# Nanobody substitutions against NADH dehydrogenase assembly factor 3

The target was NADH dehydrogenase [ubiquinone] 1 alpha subcomplex assembly factor 3, from Herpotrichiellaceae.

Target sequence: MDILASAGVEEPATSIDACTSDGFHLNNGVHTSGGKGVILVGGEAFLWQPWMPTTTGAAATDAASYPGNAASKTSGSGSGSGEHKGFTVFLDPRGMLNFPPSTLGLLSLLYPKPDLLLIGTGRKLWMLSRETRRYLSEELGIKVDVMDTPNAAAAYNLLVMERGVEEVGSILIPEGWRGR

Starting nanobody, numbered sequentially along the chain: QVQLVESGGGSVQAGGSLRLSCAASGKTSSVRSYGWFRQAPGKEREGVAALRVLTGRTYYADSVKGRFTVSLDNAKNTVYLQMNSLKPEDTALYYCAASVTYSRPLLEPEAFDYWGQGTQVTVSA

Here is the predicted structure of the unmutated complex.
Amino acid sequence: MDILASAGVEEPATSIDACTSDGFHLNNGVHTSGGKGVILVGGEAFLWQPWMPTTTGAAATDAASYPGNAASKTSGSGSGSGEHKGFTVFLDPRGMLNFPPSTLGLLSLLYPKPDLLLIGTGRKLWMLSRETRRYLSEELGIKVDVMDTPNAAAAYNLLVMERGVEEVGSILIPEGWRGR
Amino acid sequence: QVQLVESGGGSVQAGGSLRLSCAASGKTSSVRSYGWFRQAPGKEREGVAALRVLTGRTYYADSVKGRFTVSLDNAKNTVYLQMNSLKPEDTALYYCAASVTYSRPLLEPEAFDYWGQGTQVTVSA
């Protein structure tokens, strides 16, 4: 699990300066790309690639790109297994986003858990599956509000200022996840 | 489209109490915040109290903290403003408002998309 925040005394909570088609610009200077999502909890930001194979019992994230250390688009490996993956693999036949609990493992490990989780589903609103909503609401006890990613990012920035970093979290999907 | 209808206004002596009600109808499931505003003659409309629906968090203008309480009955889609220890300077037309976004700080009129017609509160010395 990689931390995207910069070091410092009395740093402000990590927040979203911009949403791009394939990533985000964070207030600490980090720019993400490659269609990766972000999870914002505890005032920190984590890369979220739920389509990647999970490691032991938790949703895996790859190392974040730091200024001057971007690793996206360098692979040329030809392995091919990840080429068709992205958030579209989580659309179920009903057209709803279904995130199995294994993809949300970071949330299950938090203590305390946020009271409110803002979920940005890209350029437009997509509904979460009943199974995903039940897991978040009933198993984790987290109230969820789902909206398009630009609105979710703006709401996160506002609400973390109002409530503090322990009470509000966010999961954001880049705007262009369907448009690629 | 959310419709808001206020009630419970009236006249009261200083030190008294009133409870305002705001019945919300229409697409109330889209509402993320409710607010109470007031406007006295010759003054600008000002935020009094507000509530975030999902979290229940409340916000108050400094002039009413400790005296007013905003609450929501989700089952009835009704927002209340309990006003205690009323003062003559609380005399105003009171409006209920609803917002479907989180994009602006509460207690600012620009944060709200839908408005009621208001209910008069008069506090005599």

All structures and outcomes here are computed predictions rather than measurements, and real binding may differ.

## 1. R57Y

The binder's R57, in CDR2, lay against target R163, putting like charges close together. Due to R57Y, the predicted interaction was greatly reinforced, and this mutant became the baseline, the design on which further substitutions were made.

Tyrosine kept the R163 contact and hydrogen-bonded to target D115 and E167. A neutral ring probably suited this spot because it can lie along an arginine without repelling it.

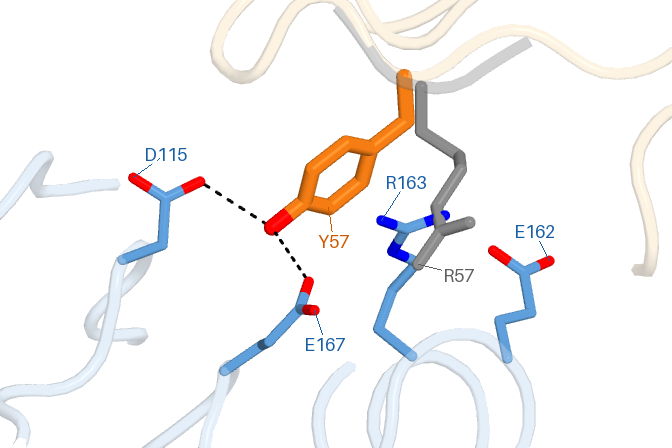
R57Y, with the old side chain in gray, the new one in orange, and target D115, E162, R163 and E167 in blue. Dashes in these pictures mark polar contacts in a single prediction; the text goes by what most predictions agree on, which may be fewer bonds.

## 2. L54P

In CDR2, the binder's L54 rested on target L116, K143 and D145. Set against the baseline, the L54P mutant showed far inferior predicted binding.

Proline retained only the L116 contact. Its short ring reaches less far than leucine and restricts the backbone, either of which may have hurt.

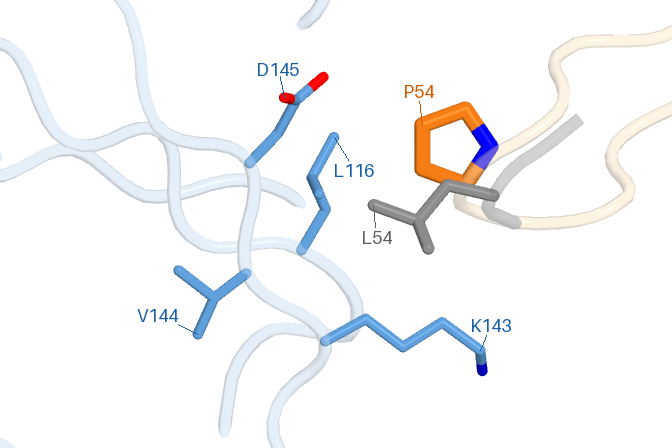
L54P beside target L116, K143, V144 and D145.

## 3. Y102H

The binder's Y102, in CDR3, hydrogen-bonded to target D145 and nestled against D145, M147, A155 and L159. The binder bearing Y102H was predicted to underperform the baseline by a wide margin.

No reliable pose emerged. Histidine is smaller and more polar, so it plausibly could not cover this largely hydrophobic patch while reaching the aspartate.

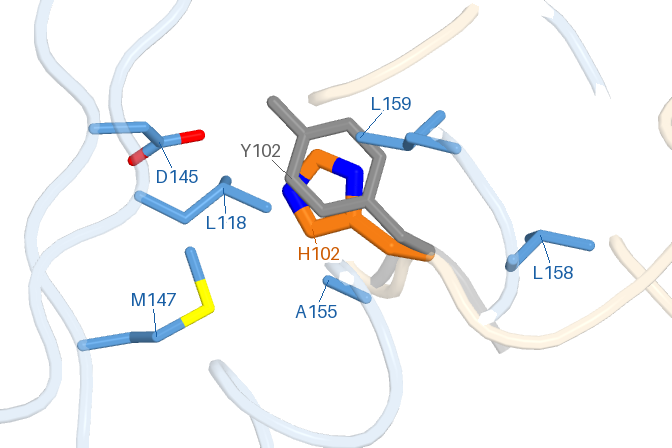
Y102H laid onto the earlier pose, among target L118, D145, M147, A155, L158 and L159.

## 4. L54W

Tryptophan replaced the binder's L54, which touched target L116, K143 and D145. With L54W, the modelled interaction was severely undermined.

The binder's placement was too uncertain to assign new contacts. The bulky indole may have been a poor fit for a space that accommodated leucine.

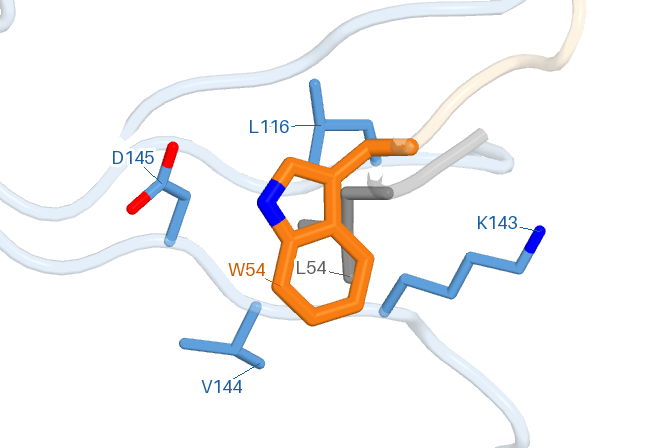
L54W near target L116, K143, V144 and D145.

## 5. Y59G/R104Y

The binder's Y59, in CDR2, leaned on and hydrogen-bonded to target E162, while its R104, in CDR3, only grazed target L158. Compared with the baseline, Y59G/R104Y had superior predicted binding, and both substitutions were carried forward alongside R57Y.

G59 made no lasting target contact, whereas Y104 settled against L158. Among other shifts, binder R52 gained packing against target L159 and E162, and binder L54 gained a backbone hydrogen bond to target K143. An aromatic ring seems a better partner for leucine than a charged group, but neither substitution was tested alone, so the credit cannot be assigned.

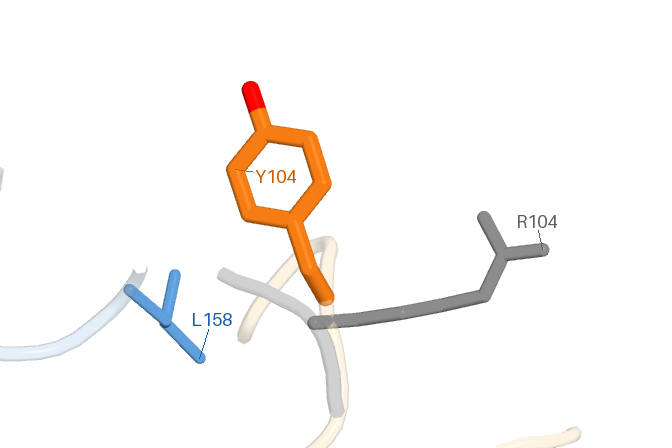
R104Y next to target L158.

## 6. Y57R/E110D

The binder's Y57 now lay against target E162 and R163, while its E110, in CDR3, had no consistent target contact. The mutant carrying Y57R/E110D fell far short of the baseline in predicted binding.

R57 touched both target residues and even formed a salt bridge with E162, while D110 stayed out of contact. Restoring a positive charge beside R163 may have cost more than the bridge returned, although E110D could also have contributed.

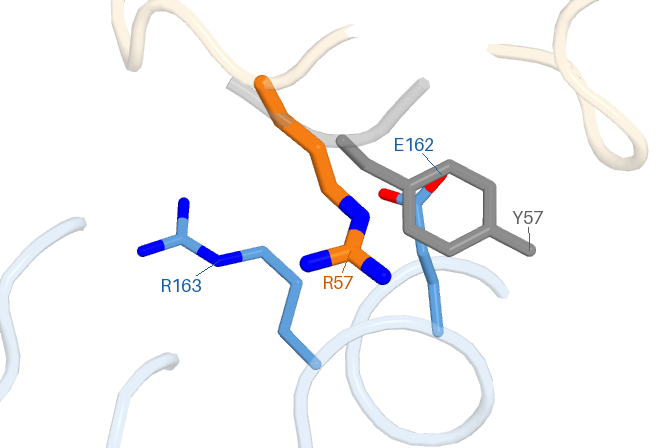
Y57R beside target E162 and R163.

## 7. Y104I/E110D

This pair changed the binder's Y104, which rested on target L158, and its noncontacting E110. Owing to Y104I/E110D, the computed interaction was greatly weakened.

I104 still touched L158, and D110 made no stable contact, so the contacts did not explain the drop. Either substitution could have been responsible.

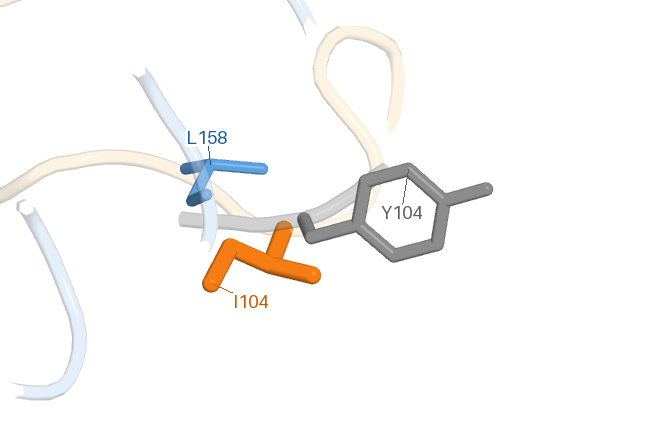
Y104I alongside target L158.

## 8. R32K/Y57R

The binder's R32, in CDR1, formed a salt bridge with target D145, and its Y57 contacted target E162 and R163. Judged against the baseline, R32K/Y57R was expected to bind far less well.

The complex had no dependable pose. Lysine keeps the charge but lacks arginine's reach and forked hydrogen-bonding geometry, which might matter at D145. However, Y57R had already appeared in a much poorer mutant, so R32K could not be singled out.

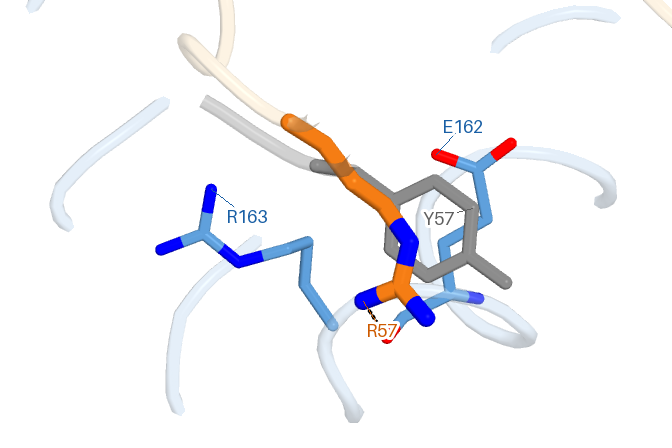
Y57R with target E162 and R163.

## 9. R52W/G56T

In CDR2, the binder's R52 lay against target L159 and E162 and formed a salt bridge with the latter, while its G56 just brushed target R163. The binder bearing R52W/G56T heavily underperformed the baseline in the prediction.

Its position on the target was unresolved. Tryptophan cannot supply the salt bridge, and threonine may have strained a loop that relied on glycine's flexibility; the effects were not separated.

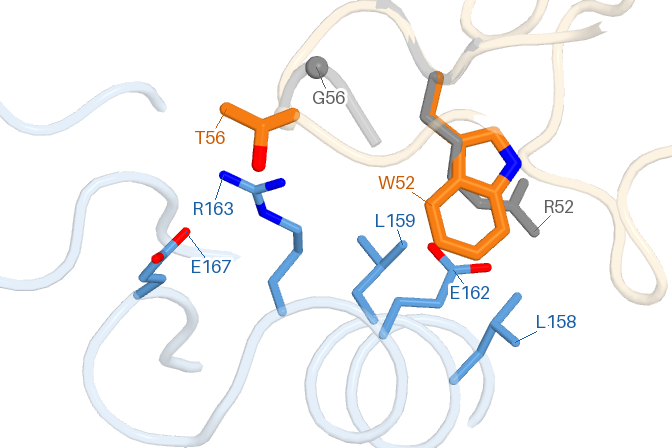
R52W/G56T overlaid on the earlier pose, with target L158, L159, E162, R163 and E167.

## 10. L106I

The binder's L106, in CDR3, had no sustained contact with the target. Due to L106I, the predicted interaction was reinforced, and the substitution joined the baseline.

I106 made no sustained contact either, and binder R52 lost its packing against target E162 while keeping the salt bridge. The contacts did not account for the gain. Possibly the beta-branched side chain helped set the loop's shape.

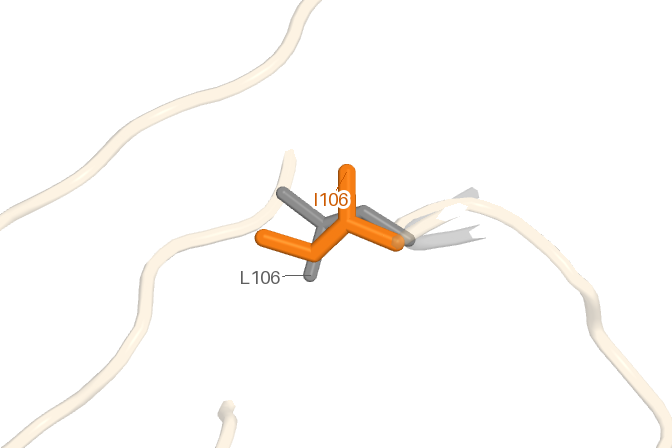
L106I, with no target residue close enough to be drawn.

## 11. R52L

Leucine replaced the binder's R52, the salt-bridge partner of target E162. Set beside the baseline, R52L was far inferior in modelled binding.

No trustworthy pose was obtained. This time the position changed alone, suggesting that a hydrophobic side chain could not substitute for arginine's pairing with the glutamate.

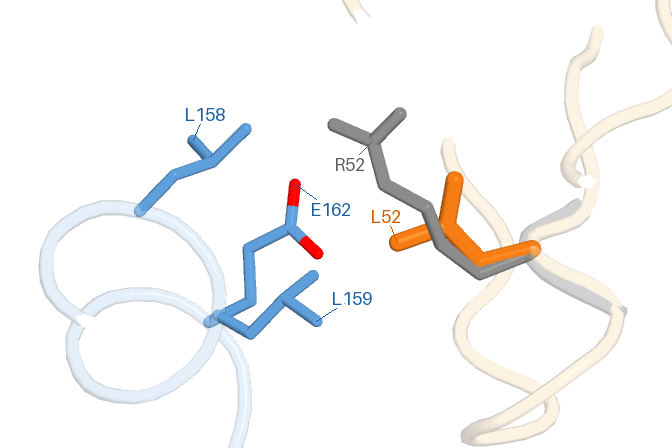
R52L placed on the earlier pose, near target L158, L159 and E162.

## 12. Y57E

The ring of binder Y57 sat against target E162 and R163. The binder carrying Y57E was predicted to perform far below the baseline.

E57 brought a negative charge close to E162, and the pose shifted. Binder L54 lost its backbone hydrogen bond to target K143, and binder T55 lost its packing against target R163. With opposite target charges side by side, either charge at position 57 probably risked repulsion.

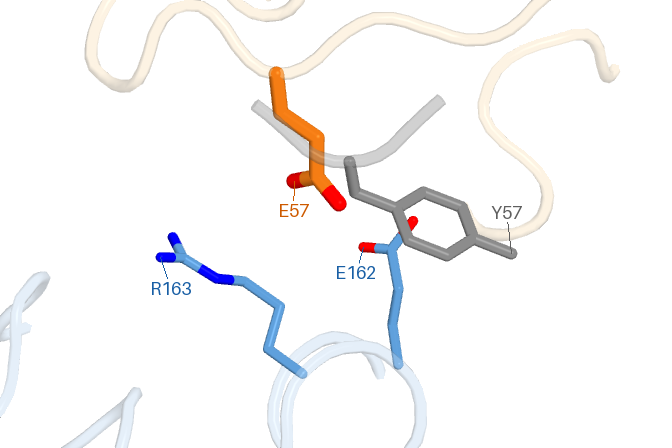
Y57E close to target E162 and R163.

## 13. Y57N

Here neutral asparagine replaced the binder's Y57, which contacted target E162 and R163. As a result of Y57N, the expected interaction was sharply undermined.

N57 touched and hydrogen-bonded to R163 but no longer rested on E162. Neutrality alone was apparently insufficient, and tyrosine's broad ring likely mattered because it spanned both side chains.

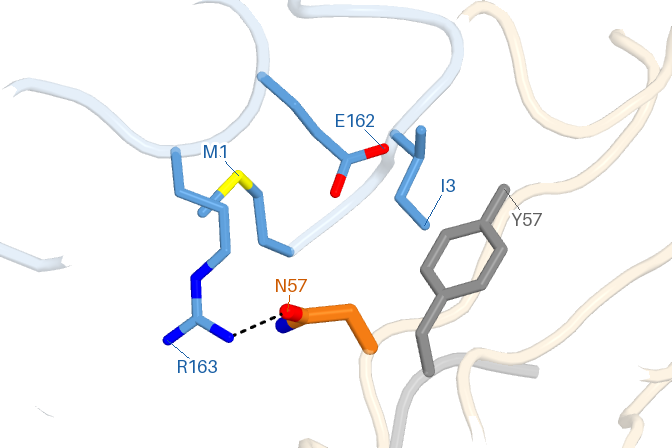
Y57N among target M1, I3, E162 and R163.

## 14. Y102M

The binder's Y102 still hydrogen-bonded to target D145 and covered target M147, A155 and L159. When Y102M was compared with the baseline, its computed binding was far poorer.

The mutant could not be placed reliably. Methionine is hydrophobic but has neither a ring nor a hydroxyl. Together with Y102H, this suggested that the site favored tyrosine's combination of a large flat surface and a polar tip.

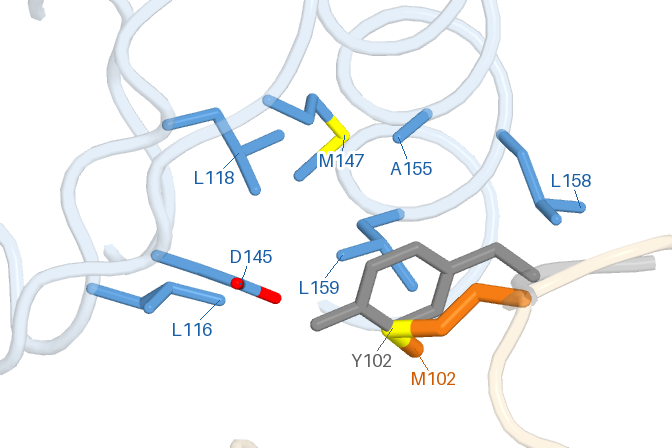
Y102M superimposed on the earlier pose, with target residues including D145, M147, A155 and L159.

## 15. T55K

The binder's T55, in CDR2, pressed against target R163 and made a backbone hydrogen bond to it. The binder bearing T55K trailed far behind the baseline in predicted binding.

There was no clear pose to inspect. A long, positive lysine may have been crowded here or repelled by R163.

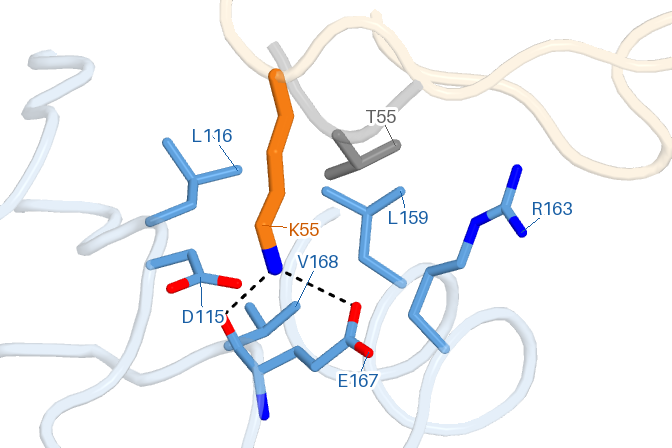
T55K amid target D115, L116, L159, R163, E167 and V168.

## 16. S103G/Y104N

In CDR3, the binder's S103 made glancing contact with target L158, while its Y104 lay across target L158 and M161. With S103G/Y104N, the modelled interaction was greatly weakened.

The binding arrangement was uncertain. Asparagine offers little to a hydrophobic surface, and glycine may have loosened the loop, but their individual effects remained unknown.

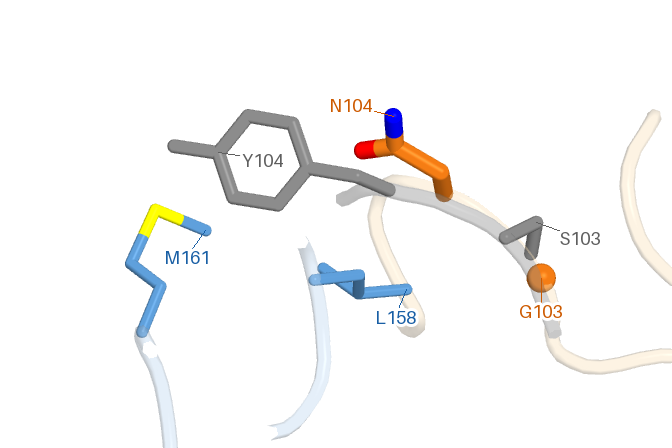
S103G/Y104N laid onto the earlier pose, beside target L158 and M161.

## 17. S103L

Leucine replaced the binder's S103, which only skimmed target L158. Against the baseline, the S103L mutant had inferior predicted binding.

L103 merely brushed target N151. Binder Y102 lost its packing against target D145, and binder Y104 came away from target L158 and M161. The larger side chain seemingly disturbed both neighbors while adding little itself.

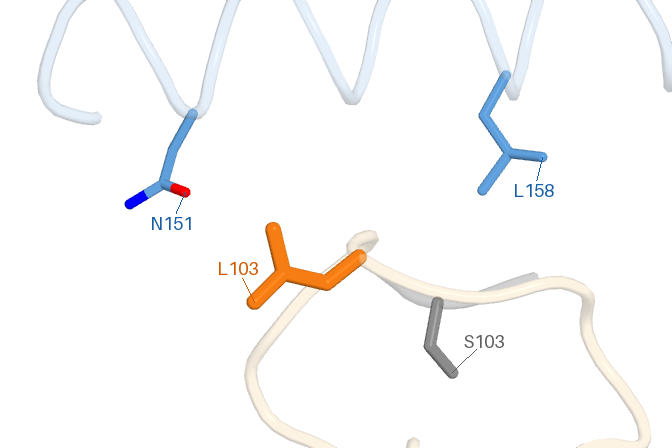
S103L near target N151 and L158.

## 18. L54F/S103G

The binder's L54 contacted target L116 and D145 and made a backbone hydrogen bond to target K143, while its S103 grazed target L158. The binder bearing L54F/S103G was predicted to underperform the baseline by a large margin.

F54 preserved leucine's contacts, and G103 had no stable contact. Binder T55 and Y102 even gained packing against target L159 and L118, respectively, so the contacts offered no clear explanation. An awkward ring fit or a looser CDR3 was possible.

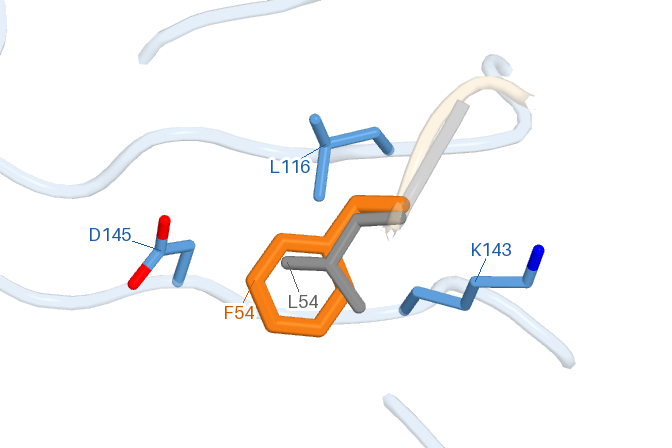
L54F beside target L116, K143 and D145.

## The final design and what the target favors

The best design was mutant 10, carrying R57Y/Y59G/R104Y/L106I, and its predicted binding was far better than that of the starting nanobody.

Final sequence: QVQLVESGGGSVQAGGSLRLSCAASGKTSSVRSYGWFRQAPGKEREGVAALRVLTGYTGYADSVKGRFTVSLDNAKNTVYLQMNSLKPEDTALYYCAASVTYSYPILEPEAFDYWGQGTQVTVSA

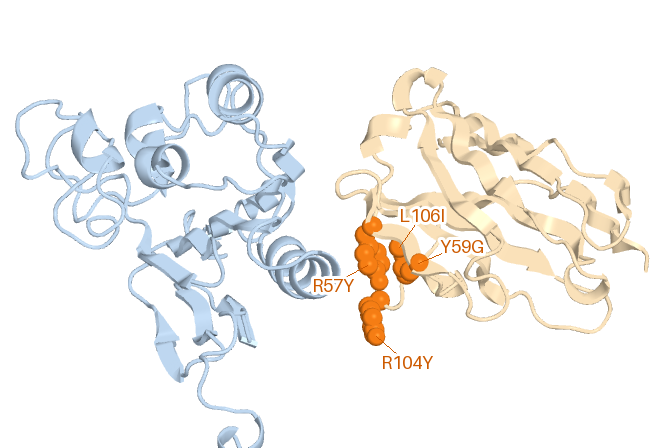
The whole final complex, with the target in pale blue, the binder in pale orange, and side chains that differ from the start as orange spheres.

The predictions favored tyrosines at the main packing sites. Binder Y102 covered target M147, A155 and L159 while hydrogen-bonding to D145, and binder Y57 offered a neutral ring to target E162 and R163. Binder Y104 covered target L158 and M161, although its support came only from paired substitutions.

Around these, the favored design kept binder R52 and R32 for salt bridges to target E162 and D145, respectively, with clearer evidence for R52. It also kept a medium-sized aliphatic residue, L54, against target L116, a compact T55 beside target R163, and a small S103 between the CDR3 tyrosines. Binder I106 was preferred despite making no lasting target contact.

The predictions argued against charged or small residues at binder position 57, histidine or methionine at 102, hydrophobic replacements at 52, proline or tryptophan at 54, lysine at 55, and added bulk at 103. They also gave reason to judge each mutant as a whole, since an extra salt bridge or packing contact sometimes accompanied much weaker predicted binding.